User: My target is a hemoglobin-like flavoprotein fused to a Roadblock/LC7 domain, from Methylacidiphilum. How does the starting antibody Fv sit on it?

Target: MTQERIKLIQKSWLYVMDKADEAGRLFYKRLFEVEPNVRSLFKENIEKQGKKLIDVINWIVLNLQDIDTVFGGAKELARRHVRYGVQVEHYPLVGHTLIWTLGNIIGKEWTKELEQAWTEAYEALSQVMIEEHKKGQ

Starting design: VH: EVQLQQSGAELVRAGSSVKMSCKASGYTFTDNSLNWVKQRPGQGLEWIGYIEPYDGITKYNEKFKGKTTLTVDKSSSTAYMQLRSLTSEDSAVYFCARIPIFDFFDDEIYWGQGTTLTVSS VL: DIQMTQTTSSLSASLGDRVTISCRASQDITSFLNWYQQKPDGTVSLLIYYASNLASGVPSRFSGSGSGTDYSLTISNLEQEDIATYFCQQALSLPLTFGGGTKLEIK

The predicted pose of the binder on its target:
């Protein structure tokens, strides 16, 4: 992750925060459309789940310059996910849904360069979480 | 019920070292970072650092890096903090606290009762 | 490092009063802020997380508000058990940092 890509992610995230409620709702609506079977992993209503998702992403985005701490938090989250029945194949599903949601929320300002930056960040994060998930099995 | 039970008060001489403990129960010890916080008499709170019990990774406040060592014993669900080269400035109450790295999701922040350290000259 | 400032170090109020304790961050912390209560016996517990969320088991007379750099803890209908020192703490970045505390006494 270059500093240039980190700043690009952080700048684009400001657009999403202006529409945070919509982004959270759109993410879960799309996720459940693409894979209905994951709905059982989420016990709270979509509004609460969406807020939690947006708050996690916000914290991560704001701390991308301190990547080691972000990875520590990701490992904590991954260990919790194993106990909740999350599977390794869920991480790519979440990633594709997130990238799709960002593109739709950001709209005209969504570029190929921006898509690549967000994809790189998500893949780095999910790899850490997948490795931690496999240790808990 | 989550509990963090800290070791008893310590009275120690300047120049020596002390090791205090924090035993966790009521949750899976390896799930979250365990933090240490210093409170000098009549003063505020200073974050010392945390340890991730799963793999022993530590993060320290730069102010405390040369002063403290954080460790864990996973088999007993116990965290330890060692302070070395003690001076009167180290006289304080020391808390352990379960504060997840992503703490804003989670109202499950818990503090131990504190360990009072008195350093005599 | 992010500095947290509680300008009021002590405060006296009467039972039943509404009390507001302020906390200012040296930079925008985007609601990554917790409030703690420290009882006279030294016991510390969480009151409010993420600026405005009430922790489980905390009486509803406690509330948190604010955004950006300015945050407040409000205690409505003050009770005897609320004698304590109140600390804010930012959760945006390491090192975690705390306000200097506000000691609340009841007249």
């Amino acid at each position: 992750m270059t500093q240039e890509r980190i700043k690009l992610i952080q700048k684009s995230w400001l657009y999403v925060m202006d529409k945070a409620d919509e982004a959270g709702r759109l993410f879960y609506k799309r996720l459940f459309e693409v894979e209905p079977n994951v709905r059982s992993l989420f016990k709270e209503n979509i509004e609460k789940q969406g807020k939690k998702l947006i708050d996690v992403i916000n914290w991560i985005v704001l701390n991308l310059q301190d990547i080691d701490t972000v990875f520590g938090g990701a490992k904590e989250l991954a260990r919790r996910h194993v106990r909740y029945g999350v599977q390794v194949e869920h991480y790519p599903l979440v990633g594709h849904t997130l990238i799709w949601t960002l593109g739709n929320i950001i709209g005209k300002e969504w570029t190929k360069e921006l898509e690549q930056a967000w994809t790189e960040a998500y893949e780095a994060l999910s790899q850490v979480m997948i490795e931690e998930h496999k240790k808990g099995q | 019920e989550v509990q963090l039970q800290q070791s008893g008060a310590e009275l120690v001489r300047a120049g020596s070292s002390v090791k205090m403990s924090c035993k966790a129960s009521g949750y899976t010890f390896t799930d979250n970072s365990l933090n240490w916080v210093k409170q000098r008499p009549g003063q505020g709170l200073e974050w010392i650092g945390y340890i991730e019990p799963y793999d022993g990774i530590t993060k320290y406040n730069e102010k405390f890096k040369g002063k403290t060592t954080l460790t864990v014993d996973k088999s007993s669900s116990t965290a330890y903090m060692q302070l070395r080269s003690l001076t009167s400035e180290d006289s304080a109450v020391y808390f352990c606290a379960r504060i997840p790295i992503f703490d804003f999701f989670d109202d499950e922040i818990y503090w131990g009762q504190g360990t009072t350290l008195t350093v005599s000259s | 490092d992010i500095q947290m400032t509680q300008t009021t170090s002590s405060l006296s109020a009467s039972l039943g009063d509404r009390v507001t304790i302020s906390c200012r961050a040296s930079q925008d912390i985007t609601s990554f802020l917790n409030w703690y209560q420290q009882k006279p016996d030294g016991t510390v517990s969480l009151l409010i997380y993420y600026a405005s969320n009430l922790a489980s088991g905390v009486p509803s007379r406690f509330s948190g508000s604010g955004s950006g750099t300015d945050y407040s803890l409000t205690i409505s209908n003050l009770e005897q058990e609320d004698i304590a020192t109140y600390f804010c703490q930012q959760a945006l970045s390491l090192p975690l940092t705390f306000g200097g505390g506000t000691k609340l006494e009841i007249k």

Model: Every structure and outcome here is a model's prediction, not a laboratory measurement. Numbering is sequential along each chain; binder residues are marked heavy or light, and the rest are the target's.

The Fv lies against helices. Heavy Ile101, Phe102 and Phe104 in CDR-H3 gather around target Trp59, joined by light Phe32. Heavy Asp31, Asp55 and Lys59 form salt bridges with Arg83, Lys75 and Asp66, respectively.

User: Heavy Phe105 rests against Lys52 and Val56. How does heavy Phe105Glu compare with the starting reference?

Model: It probably outperforms it, and becomes the reference. Glutamate keeps the Val56 contact, and heavy Glu52 gains a salt bridge to Lys75. An acid may suit these positively charged surroundings better than a ring.

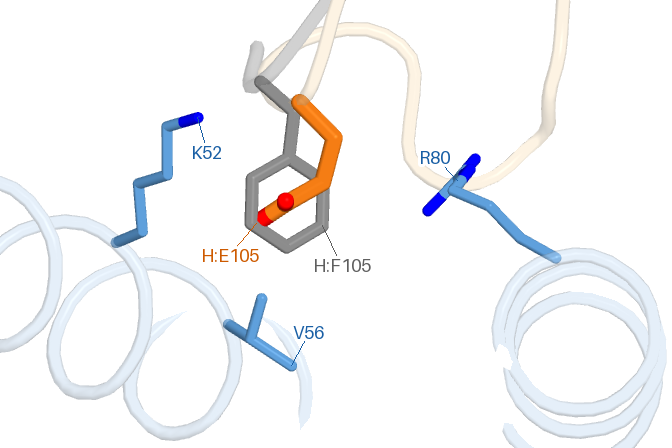
Heavy Phe105Glu, old side chain gray and new orange, with target Lys52, Val56 and Arg80 in blue. These views use one predicted model apiece and draw its polar contacts as dashes; the description keeps to bonds found in a majority of the models.

User: Heavy Ile57 grazes Lys75; light Leu92 touches Leu62 and makes backbone hydrogen bonds to Trp59 and Asn63. Is binding worse after heavy Ile57Leu plus light Leu92Gly?

Model: Yes, it is predicted to be far worse. The new leucine finds no steady partner, and glycine keeps only the Asn63 bond. Uncovering hydrophobic Leu62 may be costly, though neither change is isolated.

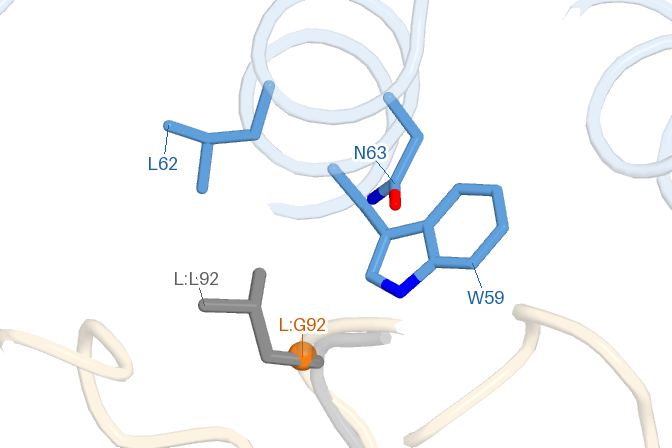
Light Leu92Gly with target Trp59, Leu62 and Asn63.

User: Heavy Ile101 contacts Trp59, Gly72, Gly73 and Glu76; heavy Phe104 covers Asp55, Val56 and Trp59. Do heavy Ile101Asn and Phe104Tyr together make a better or worse binder?

Model: A much worse one, by prediction. Asparagine adds a hydrogen bond to Glu76 but leaves Trp59 and Gly72, while tyrosine has no lasting contact. Both plausibly thin the nonpolar cluster around Trp59.

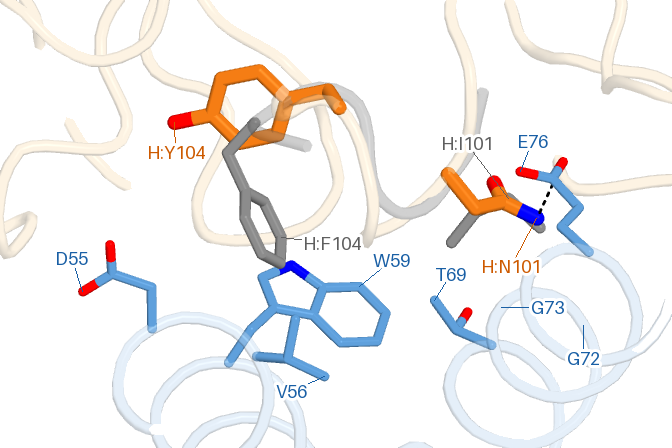
Heavy Ile101Asn and Phe104Tyr with target Asp55, Val56, Trp59 and Glu76.

User: Does heavy Ile101Leu alone, at that spot between Trp59 and Glu76, enhance binding?

Model: No, it sharply reduces predicted binding. Leucine loses Trp59, and heavy Asn32 lets go of Glu76. The two side chains are isomers, so isoleucine's branching near the backbone may be what fits against the target's glycines.

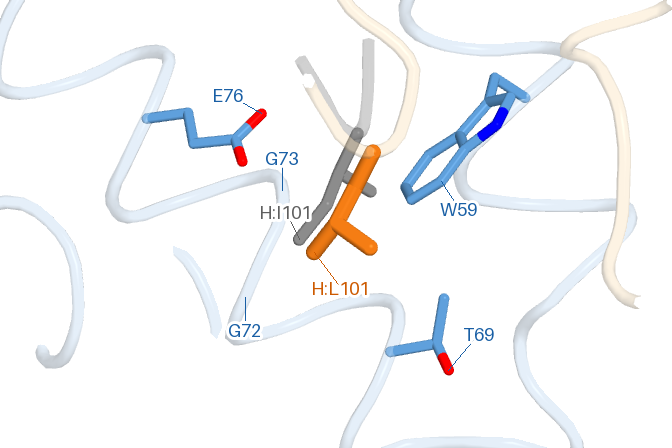
Heavy Ile101Leu with target Trp59, Gly72, Gly73 and Glu76.

User: Light Thr30 only brushes Asn58 and Leu62. Would light Thr30Gln outcompete the reference?

Model: Yes, it is predicted to, and the change is carried forward. Glutamine settles against Leu62, probably through its longer reach, although heavy Asp106 loses a salt bridge to Arg80.

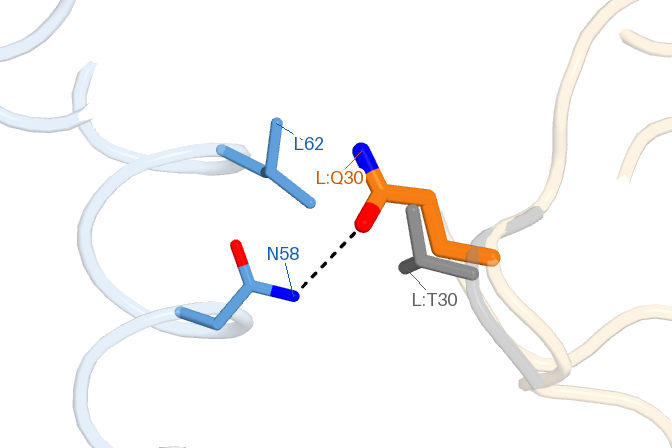
Light Thr30Gln with target Asn58 and Leu62.

User: Heavy Ile101 still spans Trp59 and Glu76. Where does heavy Ile101Leu stand against this new reference?

Model: Far behind in predicted binding. Leucine again misses Trp59, and heavy Asn32 loses Glu76. A new salt bridge from heavy Glu105 to Lys52 apparently cannot compensate.

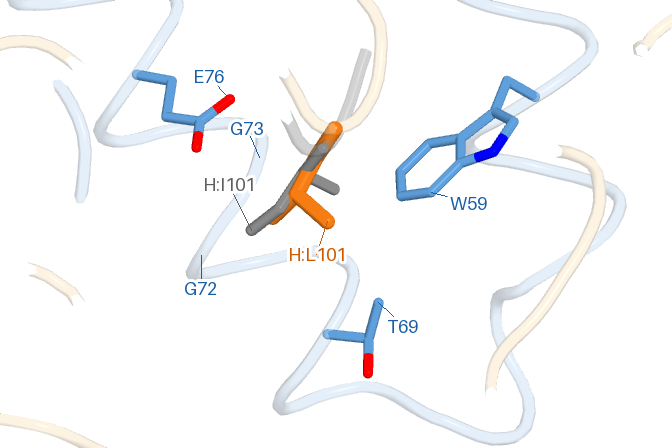
Heavy Ile101Leu beside target Trp59, Gly73 and Glu76.

User: Light Leu92 leans on Leu62, its backbone bonded to Trp59 and Asn63. Evaluate light Leu92Phe.

Model: It probably underperforms the reference. The Leu62 and Asn63 contacts survive, but the bond to Trp59 goes, perhaps because the bulkier ring shifts the loop.

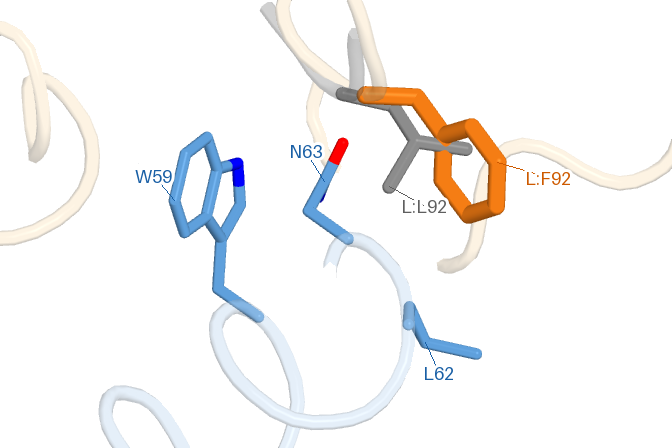
Light Leu92Phe with target Trp59, Leu62 and Asn63.

User: Heavy Phe102 nestles among Trp59, Ile60, Gly73, Ala74 and Leu77. Is binding worse after heavy Phe102Met?

Model: Yes, modelled binding is worse. Methionine reaches the same residues, so its contacts do not explain the drop, though heavy Glu105 leaves Val56. A rigid ring may fill this pocket better than a flexible chain.

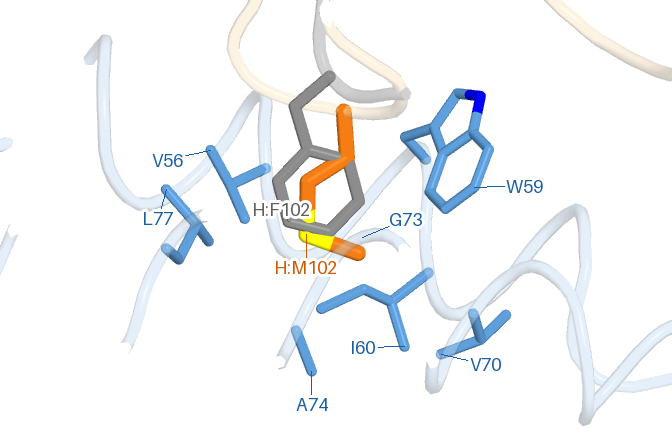
Heavy Phe102Met with target Trp59, Ile60, Gly73, Ala74 and Leu77.

User: Heavy Asn32 hydrogen-bonds to Glu76, which heavy Ile101 also holds. Do heavy Asn32Asp and Ile101Leu together make a better or worse binder?

Model: A far worse one is expected. Aspartate pairs with Arg80 but puts negative charge beside Glu76, and leucine loses Trp59. The leucine change fares very poorly alone, so any cost of repulsion is uncertain.

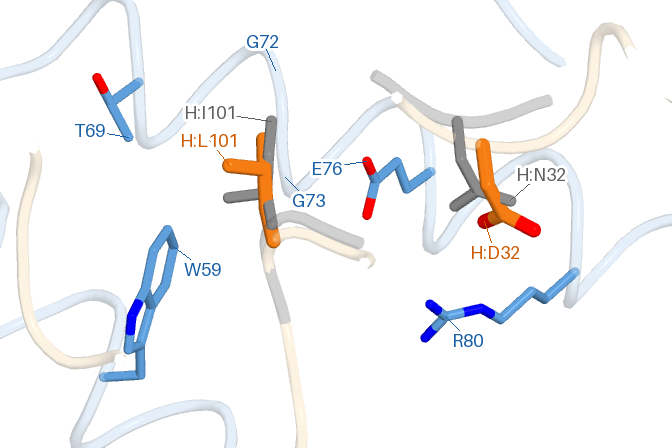
Heavy Asn32Asp and Ile101Leu with target Trp59, Glu76 and Arg80.

User: Light Phe32 lies against Trp59. Does light Phe32Arg enhance binding?

Model: No, predicted binding falls steeply. This mutant cannot be placed reliably on the target, so its contacts are unknown. A charge may be poorly tolerated in the aromatic cluster.

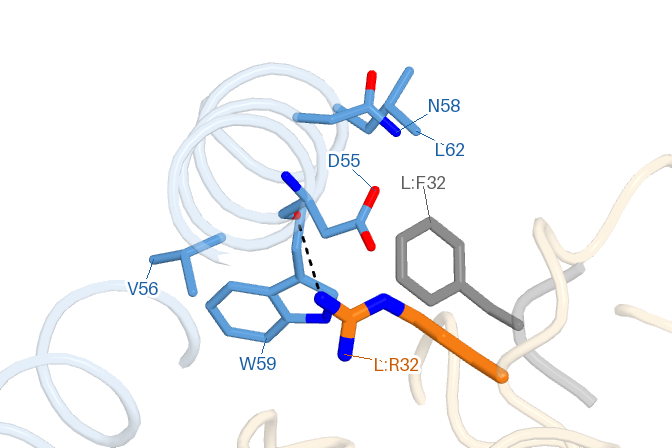
Light Phe32Arg with target Asp55, Asn58 and Trp59.

User: Returning to the isoleucine between Trp59 and Glu76, would heavy Ile101Asn alone outcompete the reference?

Model: No, it is predicted to lose by a wide margin. Asparagine bonds to Glu76 but gives up Trp59 and Gly72, while heavy Asn32 loses Glu76. The polar contact seems a poor trade for isoleucine's fit.

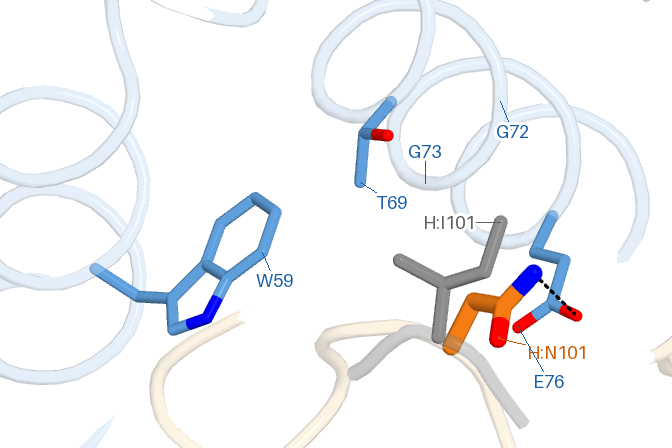
Heavy Ile101Asn with target Trp59, Gly72, Gly73 and Glu76.

User: Heavy Tyr50 just skims Thr69. Where does heavy Tyr50Leu stand?

Model: About level in predicted binding, so the reference stays. Leucine makes no stable contact, and a few polar links elsewhere lapse, including heavy Lys59 to Thr69. The tyrosine probably contributes little.

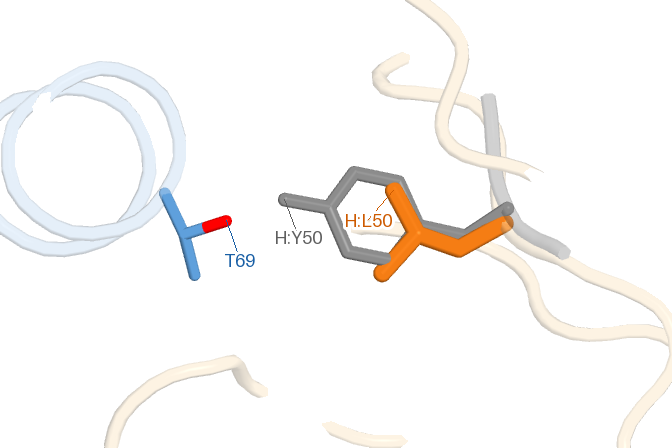
Heavy Tyr50Leu with target Thr69.

User: Heavy Tyr54 rests on Lys135, and heavy Ile101 on Trp59, both glycines and Glu76. Evaluate heavy Tyr54Ser with Ile101Leu.

Model: It probably falls far short of the reference. Serine hydrogen-bonds to Arg79; leucine keeps Trp59 this time but loses Glu76. Leucine seems unable to hold both at once, which could account for the drop.

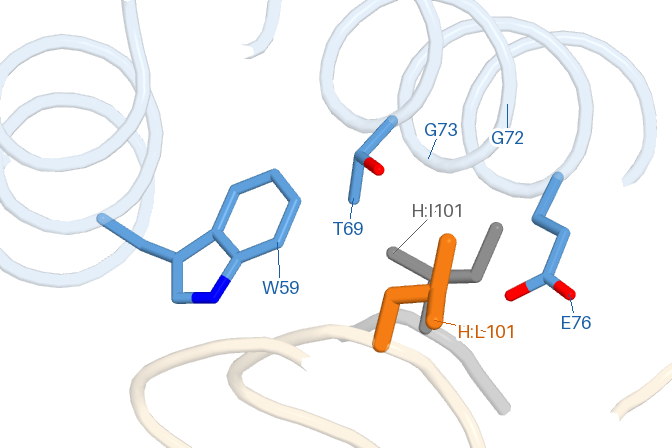
Heavy Ile101Leu near target Trp59, Gly72, Gly73 and Glu76.

User: Light Tyr50 touches and hydrogen-bonds to Asp55, while light Leu92 meets Trp59, Leu62 and Asn63. Is binding worse after light Tyr50Asn plus Leu92Met?

Model: Yes, computed binding is worse. Methionine preserves leucine's contacts, but the shorter asparagine scarcely reaches Asp55. That suggests the lost tyrosine matters, though the changes are not separated.

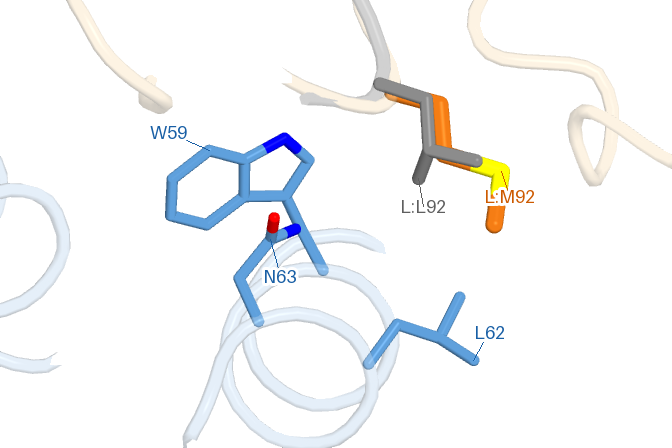
Light Leu92Met with target Trp59, Leu62 and Asn63.

User: Heavy Tyr54 contacts Lys135, and the backbone of light Ala91 bonds to Trp59. Do heavy Tyr54Ser and light Ala91Gly together make a better or worse binder?

Model: A better one, by prediction, and both changes are kept. Serine lightly touches Arg79 and Glu132, and glycine retains the Trp59 bond. These contacts do not explain the gain; smaller side chains may ease the fit, but neither change can be credited alone.

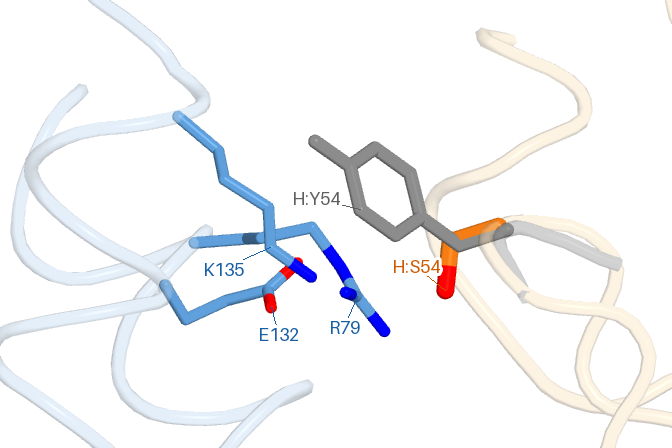
Heavy Tyr54Ser with target Arg79, Glu132 and Lys135.

User: Which design is best overall?

Model: The one carrying heavy Tyr54Ser and Phe105Glu with light Thr30Gln and Ala91Gly. It is predicted to bind far better than the start, with a confidently modelled interface in which heavy Glu105 pairs with Arg80 and light Gln30 hydrogen-bonds to Asn58.

Final design: VH: EVQLQQSGAELVRAGSSVKMSCKASGYTFTDNSLNWVKQRPGQGLEWIGYIEPSDGITKYNEKFKGKTTLTVDKSSSTAYMQLRSLTSEDSAVYFCARIPIFDFEDDEIYWGQGTTLTVSS VL: DIQMTQTTSSLSASLGDRVTISCRASQDIQSFLNWYQQKPDGTVSLLIYYASNLASGVPSRFSGSGSGTDYSLTISNLEQEDIATYFCQQGLSLPLTFGGGTKLEIK

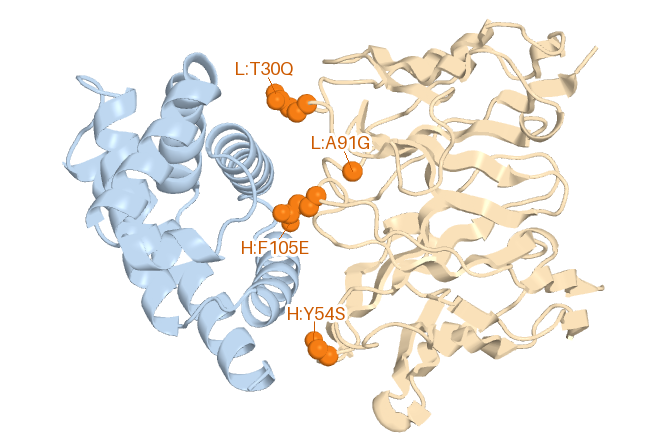
The final complex, target pale blue and binder pale orange, with changed side chains as orange spheres.

User: What does this target want from a binder?

Model: The predictions favor a closely fitted nonpolar cluster around target Trp59: isoleucine at heavy 101 and phenylalanine at heavy 102, light 32 and probably heavy 104. Beside it, they favor light Leu92 and Gln30 against Leu62, and probably light Tyr50 on Asp55.

Around that core they favor polar partners, with heavy Asn32 on Glu76 and acids facing the target's bases: heavy Asp31 to Arg83, heavy Glu52 and Asp55 to Lys75, and heavy Glu105 to Arg80. Small residues at heavy 54 and light 91 are favored as a pair.

They disfavor leucine or asparagine at heavy 101, methionine at heavy 102, arginine at light 32 and phenylalanine at light 92. Near Trp59, even a conservative change can cost more predicted binding than a new polar contact returns.